The starting design was a helical minibinder modelled against an unannotated protein from a freshwater metagenome.

Target sequence: MPISNLDQTKKALRELLNSWGKIGMTHRDKRASLDARVQVVETVVKEAEAELWRKTDPAAKARAQEVVKQLSDSIENYEKIAAKSDAAGNSKKASEARESATARKVWLEEALKGLAEFN

Starting binder sequence: DPPDPPDDEDDDEVRDEIRAMLARMRRLLRLLRRLRRNHPREARELIRFLRRFIRQWRRAMENGQFNPNDAFFARYFLERFIARAIKLLADDDD

The two are predicted to dock like this:
């Protein structure tokens, strides 16, 4: 992602914050709604800056690899729990374990996309 | 020898961290809903995935199906979803 687009977003946030400060106390309801909007945008910008630093961090790829490994291990564990639960006749526990495994397979697909970005 | 199991205080801290991450994801979801008019296909796909992710994690928390690695996963995916949302903001020329 180009850094210039983040700079434009930061400029828009600064202009919004300046406008917000000029509203004052005369419109409490509008100020509260504007505060919530500013907090959301500010949070996104702060996390974007942190994300840019992480992408230049030499350990970022290793972190993505560890997530993929940990998810793969977790999926295998839940599938073993489901098989053991079926063998014990506990179909509710087996179904819950399969739901957990299925959810993590979806997460693993997204994690693999993230890991591929380092190629 | 196997490592000692985490104590109950560590489980409470993991649960609280996951709840905090879910709250951040809900705020991101509200932002994406406001942005989807400008980027309907990509925003819709991200919103759909984020809703699914939040629901799955909330269900896991309600069923007591969590472990110390769940906070690690939640943090990683929150950061990734924020990065995808920033890409949408950066592409918003209109």
């Amino acid at each position: 992602m180009p850094i210039s687009n983040l700079d434009q977003t930061k400029k828009a946030l600064r202009e919004l914050l300046n406008s917000w400060g000029k509203i004052g106390m005369t419109h409490r309801d509008k100020r509260a709604s504007l505060d919530a909007r500013v907090q959301v945008v500010e949070t996104v910008v702060k996390e974007a800056e942190a994300e840019l630093w992480r992408k230049t961090d030499p350990a970022a790829k290793a972190r993505a690899q560890e997530v993929v490994k940990q998810l793969s291990d977790s999926i295998e564990n839940y599938e073993k729990i489901a098989a053991k639960s079926d063998a014990a006749g506990n179909s509710k526990k087996a179904s819950e374990a399969r739901e957990s495994a299925t959810a993590r397979k979806v997460w693993l697909e997204e994690a693999l996309k993230g890991l591929a970005e380092f190629n | 020898d196997p490592p000692d199991p985490p104590d109950d205080e560590d489980d409470d801290e993991v649960r609280d961290e996951i709840r905090a991450m879910l709250a951040r994801m809900r705020r991101l979801l509200r932002l994406l809903r406001r942005l989807r008019r400008n980027h309907p296909r990509e925003a819709r796909e991200l919103i759909r995935f984020l809703r699914r992710f939040i629901r799955q994690w909330r269900r896991a928390m309600e069923n007591g199906q969590f472990n110390p690695n769940d906070a690690f996963f939640a943090r990683y995916f929150l950061e990734r979803f924020i990065a995808r949302a920033i890409k949408l903001l950066a592409d918003d020329d209109d």

The binder lay on the target's helices mainly through its own second and third helices. Its Phe49, Phe53, Trp57 and Phe77 gathered on the target surface around Val106, Trp107 and Glu110, while its Phe72, Phe73 and Tyr76 covered the patch around Val67, Gln70 and Leu71. Salt bridges ran from binder Asp70 to target Arg104, and from binder Arg80 to target Glu110 and Glu117. All structures and binding effects described here were computed from predicted interfaces, not measured. Every change was made in the binder, and each variant was compared with the current lead, the best design up to that point.

The pair F73S and I86Y was predicted to be neutral. Phe73 had rested on target Gln70 and Leu71, which the small serine only grazed. Tyr86 exchanged the isoleucine's contact with target Val44 for packing on Leu6, Thr9 and Leu52 and a hydrogen bond to the Leu6 backbone. Loss and gain may have cancelled, and the starting design remained the current lead.

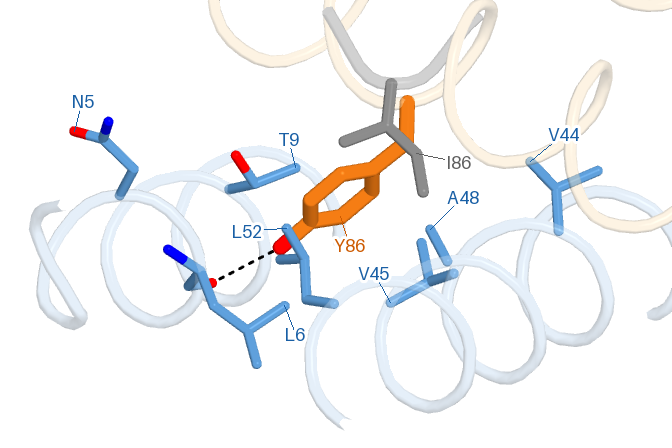
I86Y near target Leu6, Thr9, Ala48 and Leu52, with the old side chain gray, the new one orange and target residues blue. Only one of the repeated predictions is pictured each time, with dashes for its possible hydrogen bonds; the text goes by what most predictions agree on, which may be fewer bonds.

With L31E, E45R and Q56H, predicted binding was improved. Glu45 had made no stable contact, whereas Arg45 formed a salt bridge with target Glu110, despite lying near Lys113. His56 stayed on target Ala103 and packed against Trp107 where glutamine had hydrogen-bonded. Position 31 lost its faint contacts, and the binder shifted. The new charge pair was a plausible contributor, although no change was tested alone. All three were carried forward.

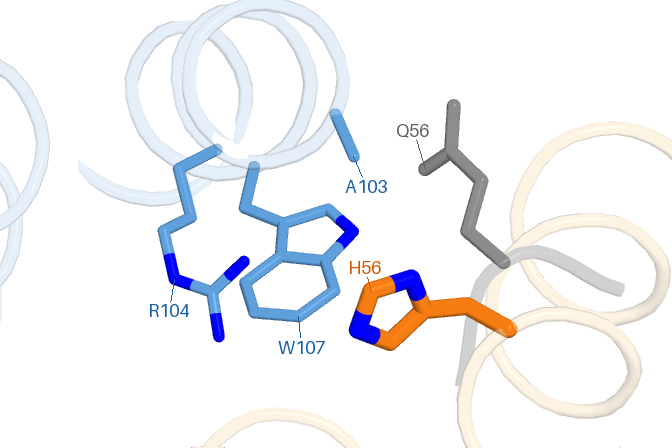
Q56H beside target Ala103, Arg104 and Trp107.

Combining D70Y, F73Y and F77A was predicted to be highly deleterious. The variant could not be placed reliably, leaving only the old contacts to reason from. Tyrosine could not reproduce Asp70's salt bridge to target Arg104, and alanine lacked the ring with which Phe77 had covered Leu71, Trp107, Glu110 and Ala111. Either loss, or the hydroxyl added at 73, could have mattered.

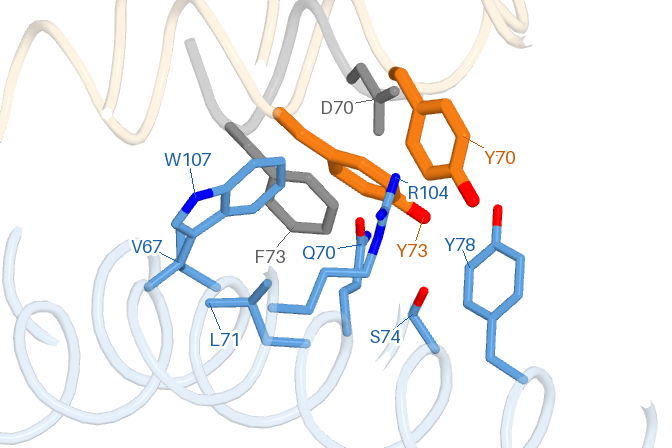
F73Y and D70Y, overlaid on the earlier design's pose, near target Gln70, Leu71, Arg104 and Trp107.

The calculation strongly disfavored H56Y, F72W and F77H together, and their binding mode was uncertain. Larger rings replaced His56, on target Ala103 and Trp107, and Phe72, on Glu66, Val67 and Gln70. Crowding was possible there, while the smaller, more polar histidine may have suited Phe77's largely nonpolar site poorly.

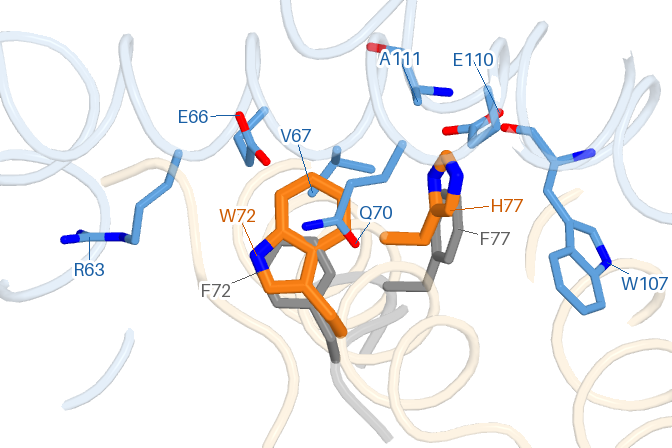
F77H and F72W, superimposed on the earlier design's pose, with target Val67, Gln70, Trp107 and Ala111.

A variant carrying R24E, R45E and R80M was predicted to be very damaging. Position 24 had no lasting contact before or after. Glu45 gave up the salt bridge to target Glu110, and Met80 merely brushed that residue, where arginine had paired with both it and Glu117. The binder moved and its Arg84 picked up Glu110, but this apparently could not offset removing positive charge opposite an acidic patch.

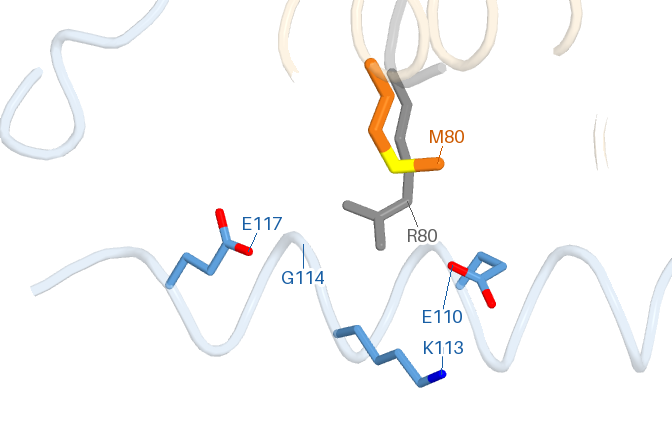
R80M facing target Glu110, Lys113 and Glu117.

Predicted binding was sharply reduced by F53Y with R80G, and no dependable pose emerged. Tyrosine added a hydroxyl to a ring that had lain on target Trp107. Glycine removed the side chain bridging target Glu110 and Glu117, and it also tends to destabilize helices.

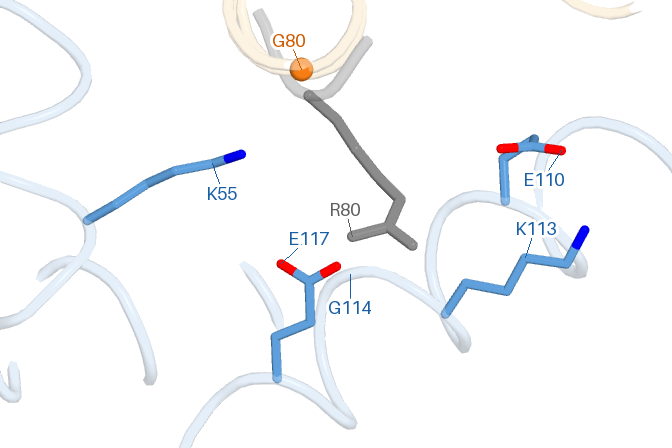
R80G near target Glu110, Gly114 and Glu117.

On its own, L89R was predicted to be beneficial. Leu89 had packed on target Val44, but the arginine found no regular partner. The binder settled differently, with Tyr76 leaving target Ala64 and Phe77 leaving Leu71. These contacts did not explain the gain. The variant became the current lead.

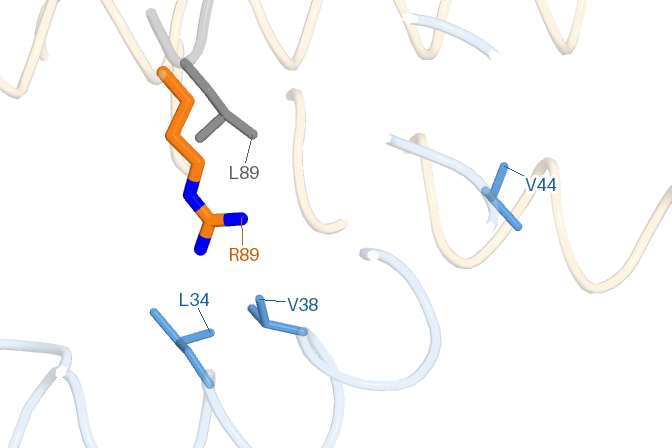
L89R with target Leu34, Val38 and Val44.

The single change R45Y was predicted to be harmless, though no improvement, and was not kept. Tyrosine replaced the salt bridge to target Glu110 with a hydrogen bond and packing, and removed a positive charge near Lys113. Binder Arg84 also switched from target Glu117 to Glu110. A neutral hydrogen-bond donor thus seemed able to serve at 45.

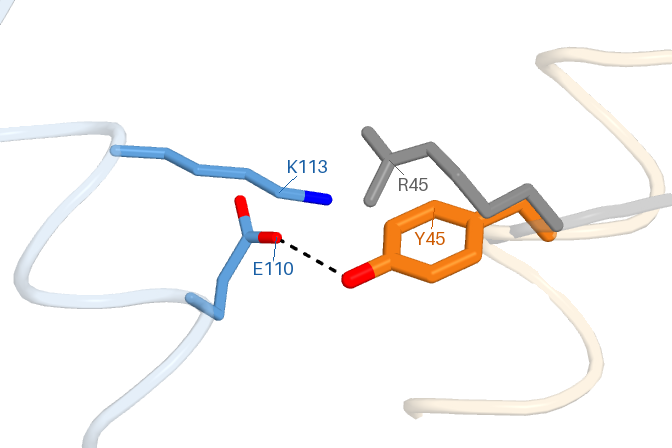
R45Y beside target Glu110 and Lys113.

Together, F49Y and F77Q were predicted to be severely harmful, and the model found no trustworthy placement. Phe49 had covered target Val106, Trp107 and Glu110, and Phe77 had covered Trp107, Glu110 and Ala111. Both replacements brought polar groups to this hydrophobic center, where shedding water may have been costly.

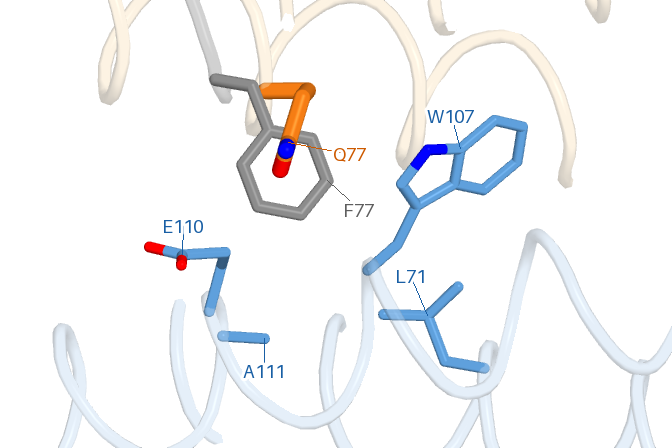
F77Q near target Leu71, Trp107, Glu110 and Ala111.

The set R45K, R52Q and R80L was heavily disfavored by the calculation. In a shifted pose, Lys45 kept the charge but not the bridge to target Glu110, and Gln52 scarcely reached Val106, on which arginine had packed. Leu80 lay against target Gly114 but could not pair with Glu110 or Glu117. Nonpolar contact seemed a poor exchange for those salt bridges, though the three effects were inseparable.

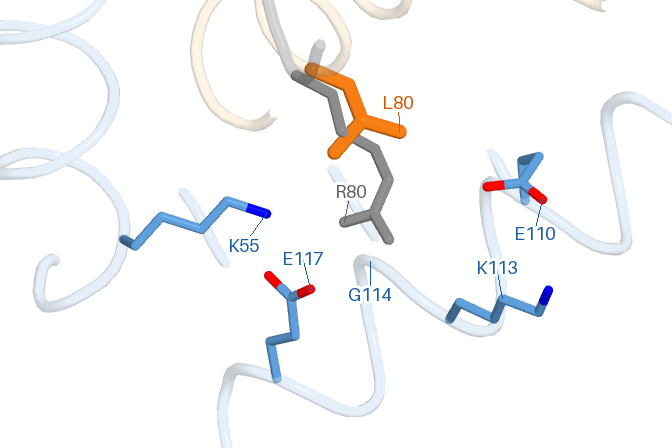
R80L with target Glu110, Gly114 and Glu117.

For F73Y with Y76I, predicted binding was reduced. Tyr73 retained the phenylalanine's contacts with target Gln70, Leu71 and Trp107 and added Val67, while Ile76 touched Val67 as tyrosine had. The contacts offered no clear cause, although a partly buried hydroxyl at 73 or the smaller, branched side chain at 76 might have been responsible.

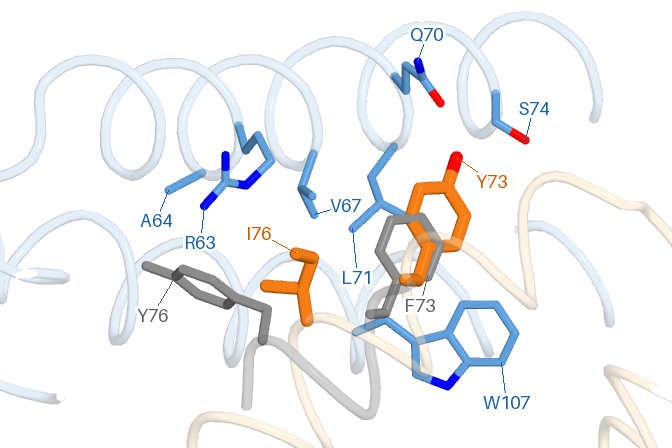
F73Y and Y76I among target Val67, Gln70, Leu71 and Trp107.

F49D alone was predicted to be deleterious. Aspartate held none of the ring's contacts with target Val106, Trp107 and Glu110. As the binder shifted, its Arg45 lost Glu110 and its His56 left Trp107. A short, negative side chain was probably ill suited to a nonpolar surface bordered by a glutamate.

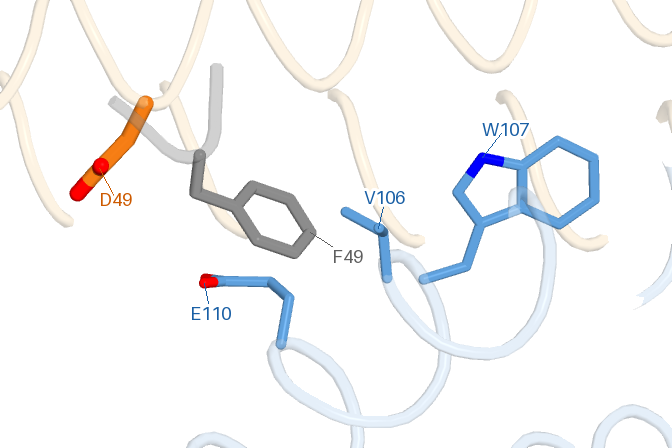
F49D opposite target Val106, Trp107 and Glu110.

The change F73I was predicted to be tolerated, and the current lead stood. Isoleucine kept target Leu71 but let go of Gln70 and Trp107. In the adjusted pose, binder Asn69 packed on Gln70, Tyr76 on Ala64 and Phe77 on Leu71. As with the earlier serine, the ring at 73 appeared dispensable, here perhaps because its neighbors compensated.

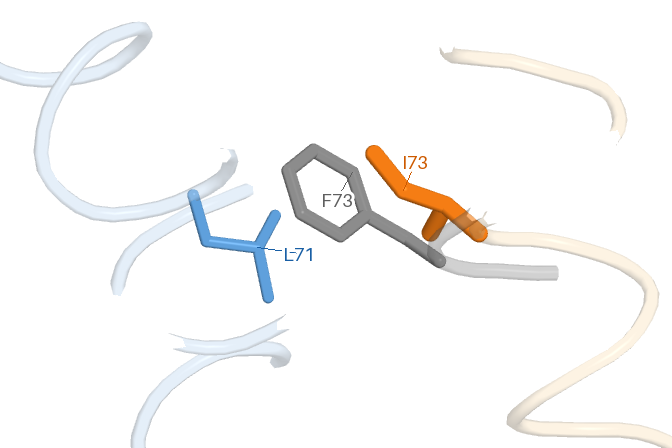
F73I beside target Leu71, with the old binder overlaid on the new pose.

Introducing R59K, F77V and R80K was predicted to be extremely damaging, and the pose was unresolved. Arg59 had not been engaging the target. Valine offered much less surface than Phe77 to target Trp107 and Ala111, and lysine lacked the broad guanidinium group with which Arg80 had paired with Glu110 and Glu117. Conserving hydrophobicity and charge was not enough for this combination.

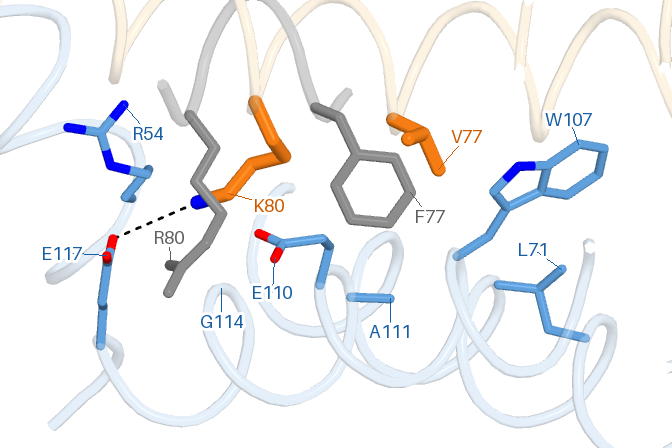
R80K and F77V near target Trp107, Glu110, Ala111 and Glu117.

The pair I82R and K87R was predicted to be advantageous. Neither residue at 82 made a persistent contact, and position 87 traded one like-charged neighbor, target Lys55, for another, Arg54. The binder repositioned, but no new favorable contact accounted for the result. Both changes entered the current lead.

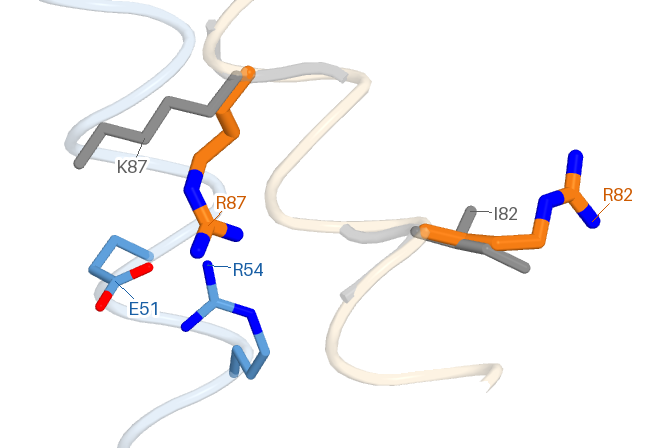
K87R and I82R near target Glu51 and Arg54, with the old binder superimposed on the new pose.

The combination of R34L, F72P and R89I was disfavored by the calculation. Positions 34 and 89 stayed clear of the target. Phe72 had packed on target Val67 and Gln70, whereas proline only skimmed Gln70 and may have distorted the third helix. The shifted binder gained a salt bridge from its Arg82 to target Glu47, and packing from its Ile86 on Val44 and Ala48, apparently without making up the loss.

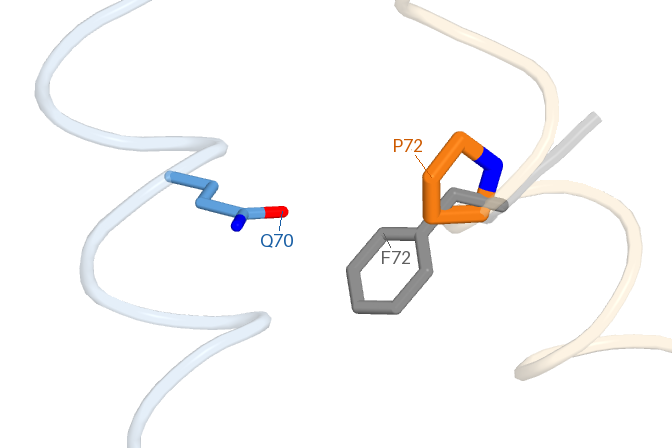
F72P beside target Gln70, with the old binder laid over the new pose.

With W57N, I86L and R89I, predicted binding was essentially unchanged. None of the replaced residues had been in stable contact. Asn57 now brushed target Trp107, Leu86 packed on Glu47 and Ile89 on Val44, while binder Arg82 bridged to Glu47. However, binder Arg52, Asn67 and Asp70 lost contacts with target Val106, Tyr78 and Trp107, respectively. The exchanges may have balanced, and the changes were not kept.

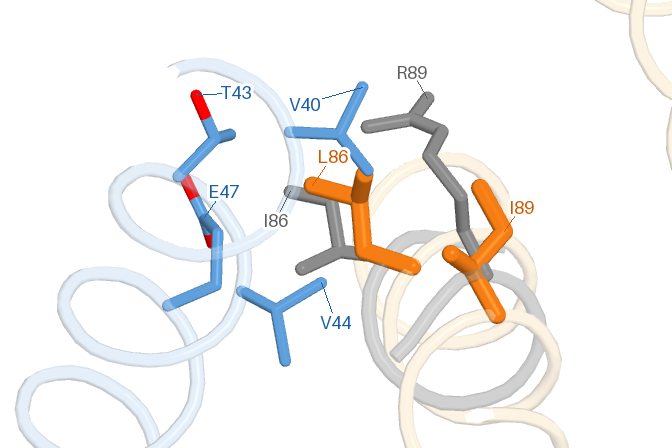
I86L and R89I near target Val44 and Glu47, with the old binder overlaid on the new pose.

The best design overall carried L31E, E45R, Q56H, I82R, K87R and L89R. Its predicted binding was greatly improved over the start, and its interface was modelled with confidence.

Final binder sequence: DPPDPPDDEDDDEVRDEIRAMLARMRRLLRELRRLRRNHPREARRLIRFLRRFIRHWRRAMENGQFNPNDAFFARYFLERFRARAIRLRADDDD

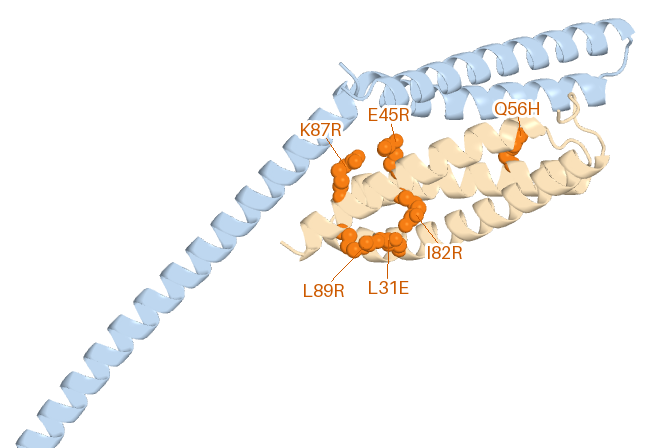
The whole final complex, with the target pale blue, the binder pale orange and side chains that differ from the start as orange spheres.

Overall, the predictions favored hydrophobic rings around target Trp107, supplied by binder Phe49, Phe53 and Phe77, with His56 alongside and Asp70 paired with target Arg104. They also favored arginine facing target Glu110 and Glu117, at binder position 80 with support from 45 and 84, although tyrosine served equally at 45. Every variant that replaced Phe77 or Arg80 was predicted to bind far more weakly, but each carried other changes, so the case for these two rested on a repeated pattern.

Over target Val67, Gln70 and Leu71, the calculation favored keeping Phe72 and Tyr76, while position 73 accepted smaller side chains. Arginines at 82, 87 and 89 were preferred for reasons the contacts did not reveal, and extra packing in that region came with no net predicted gain. The predictions argued against aspartate at 49 and, less directly, against smaller or more polar residues at 77, tyrosine at 73, proline at 72 and giving up arginine at 80.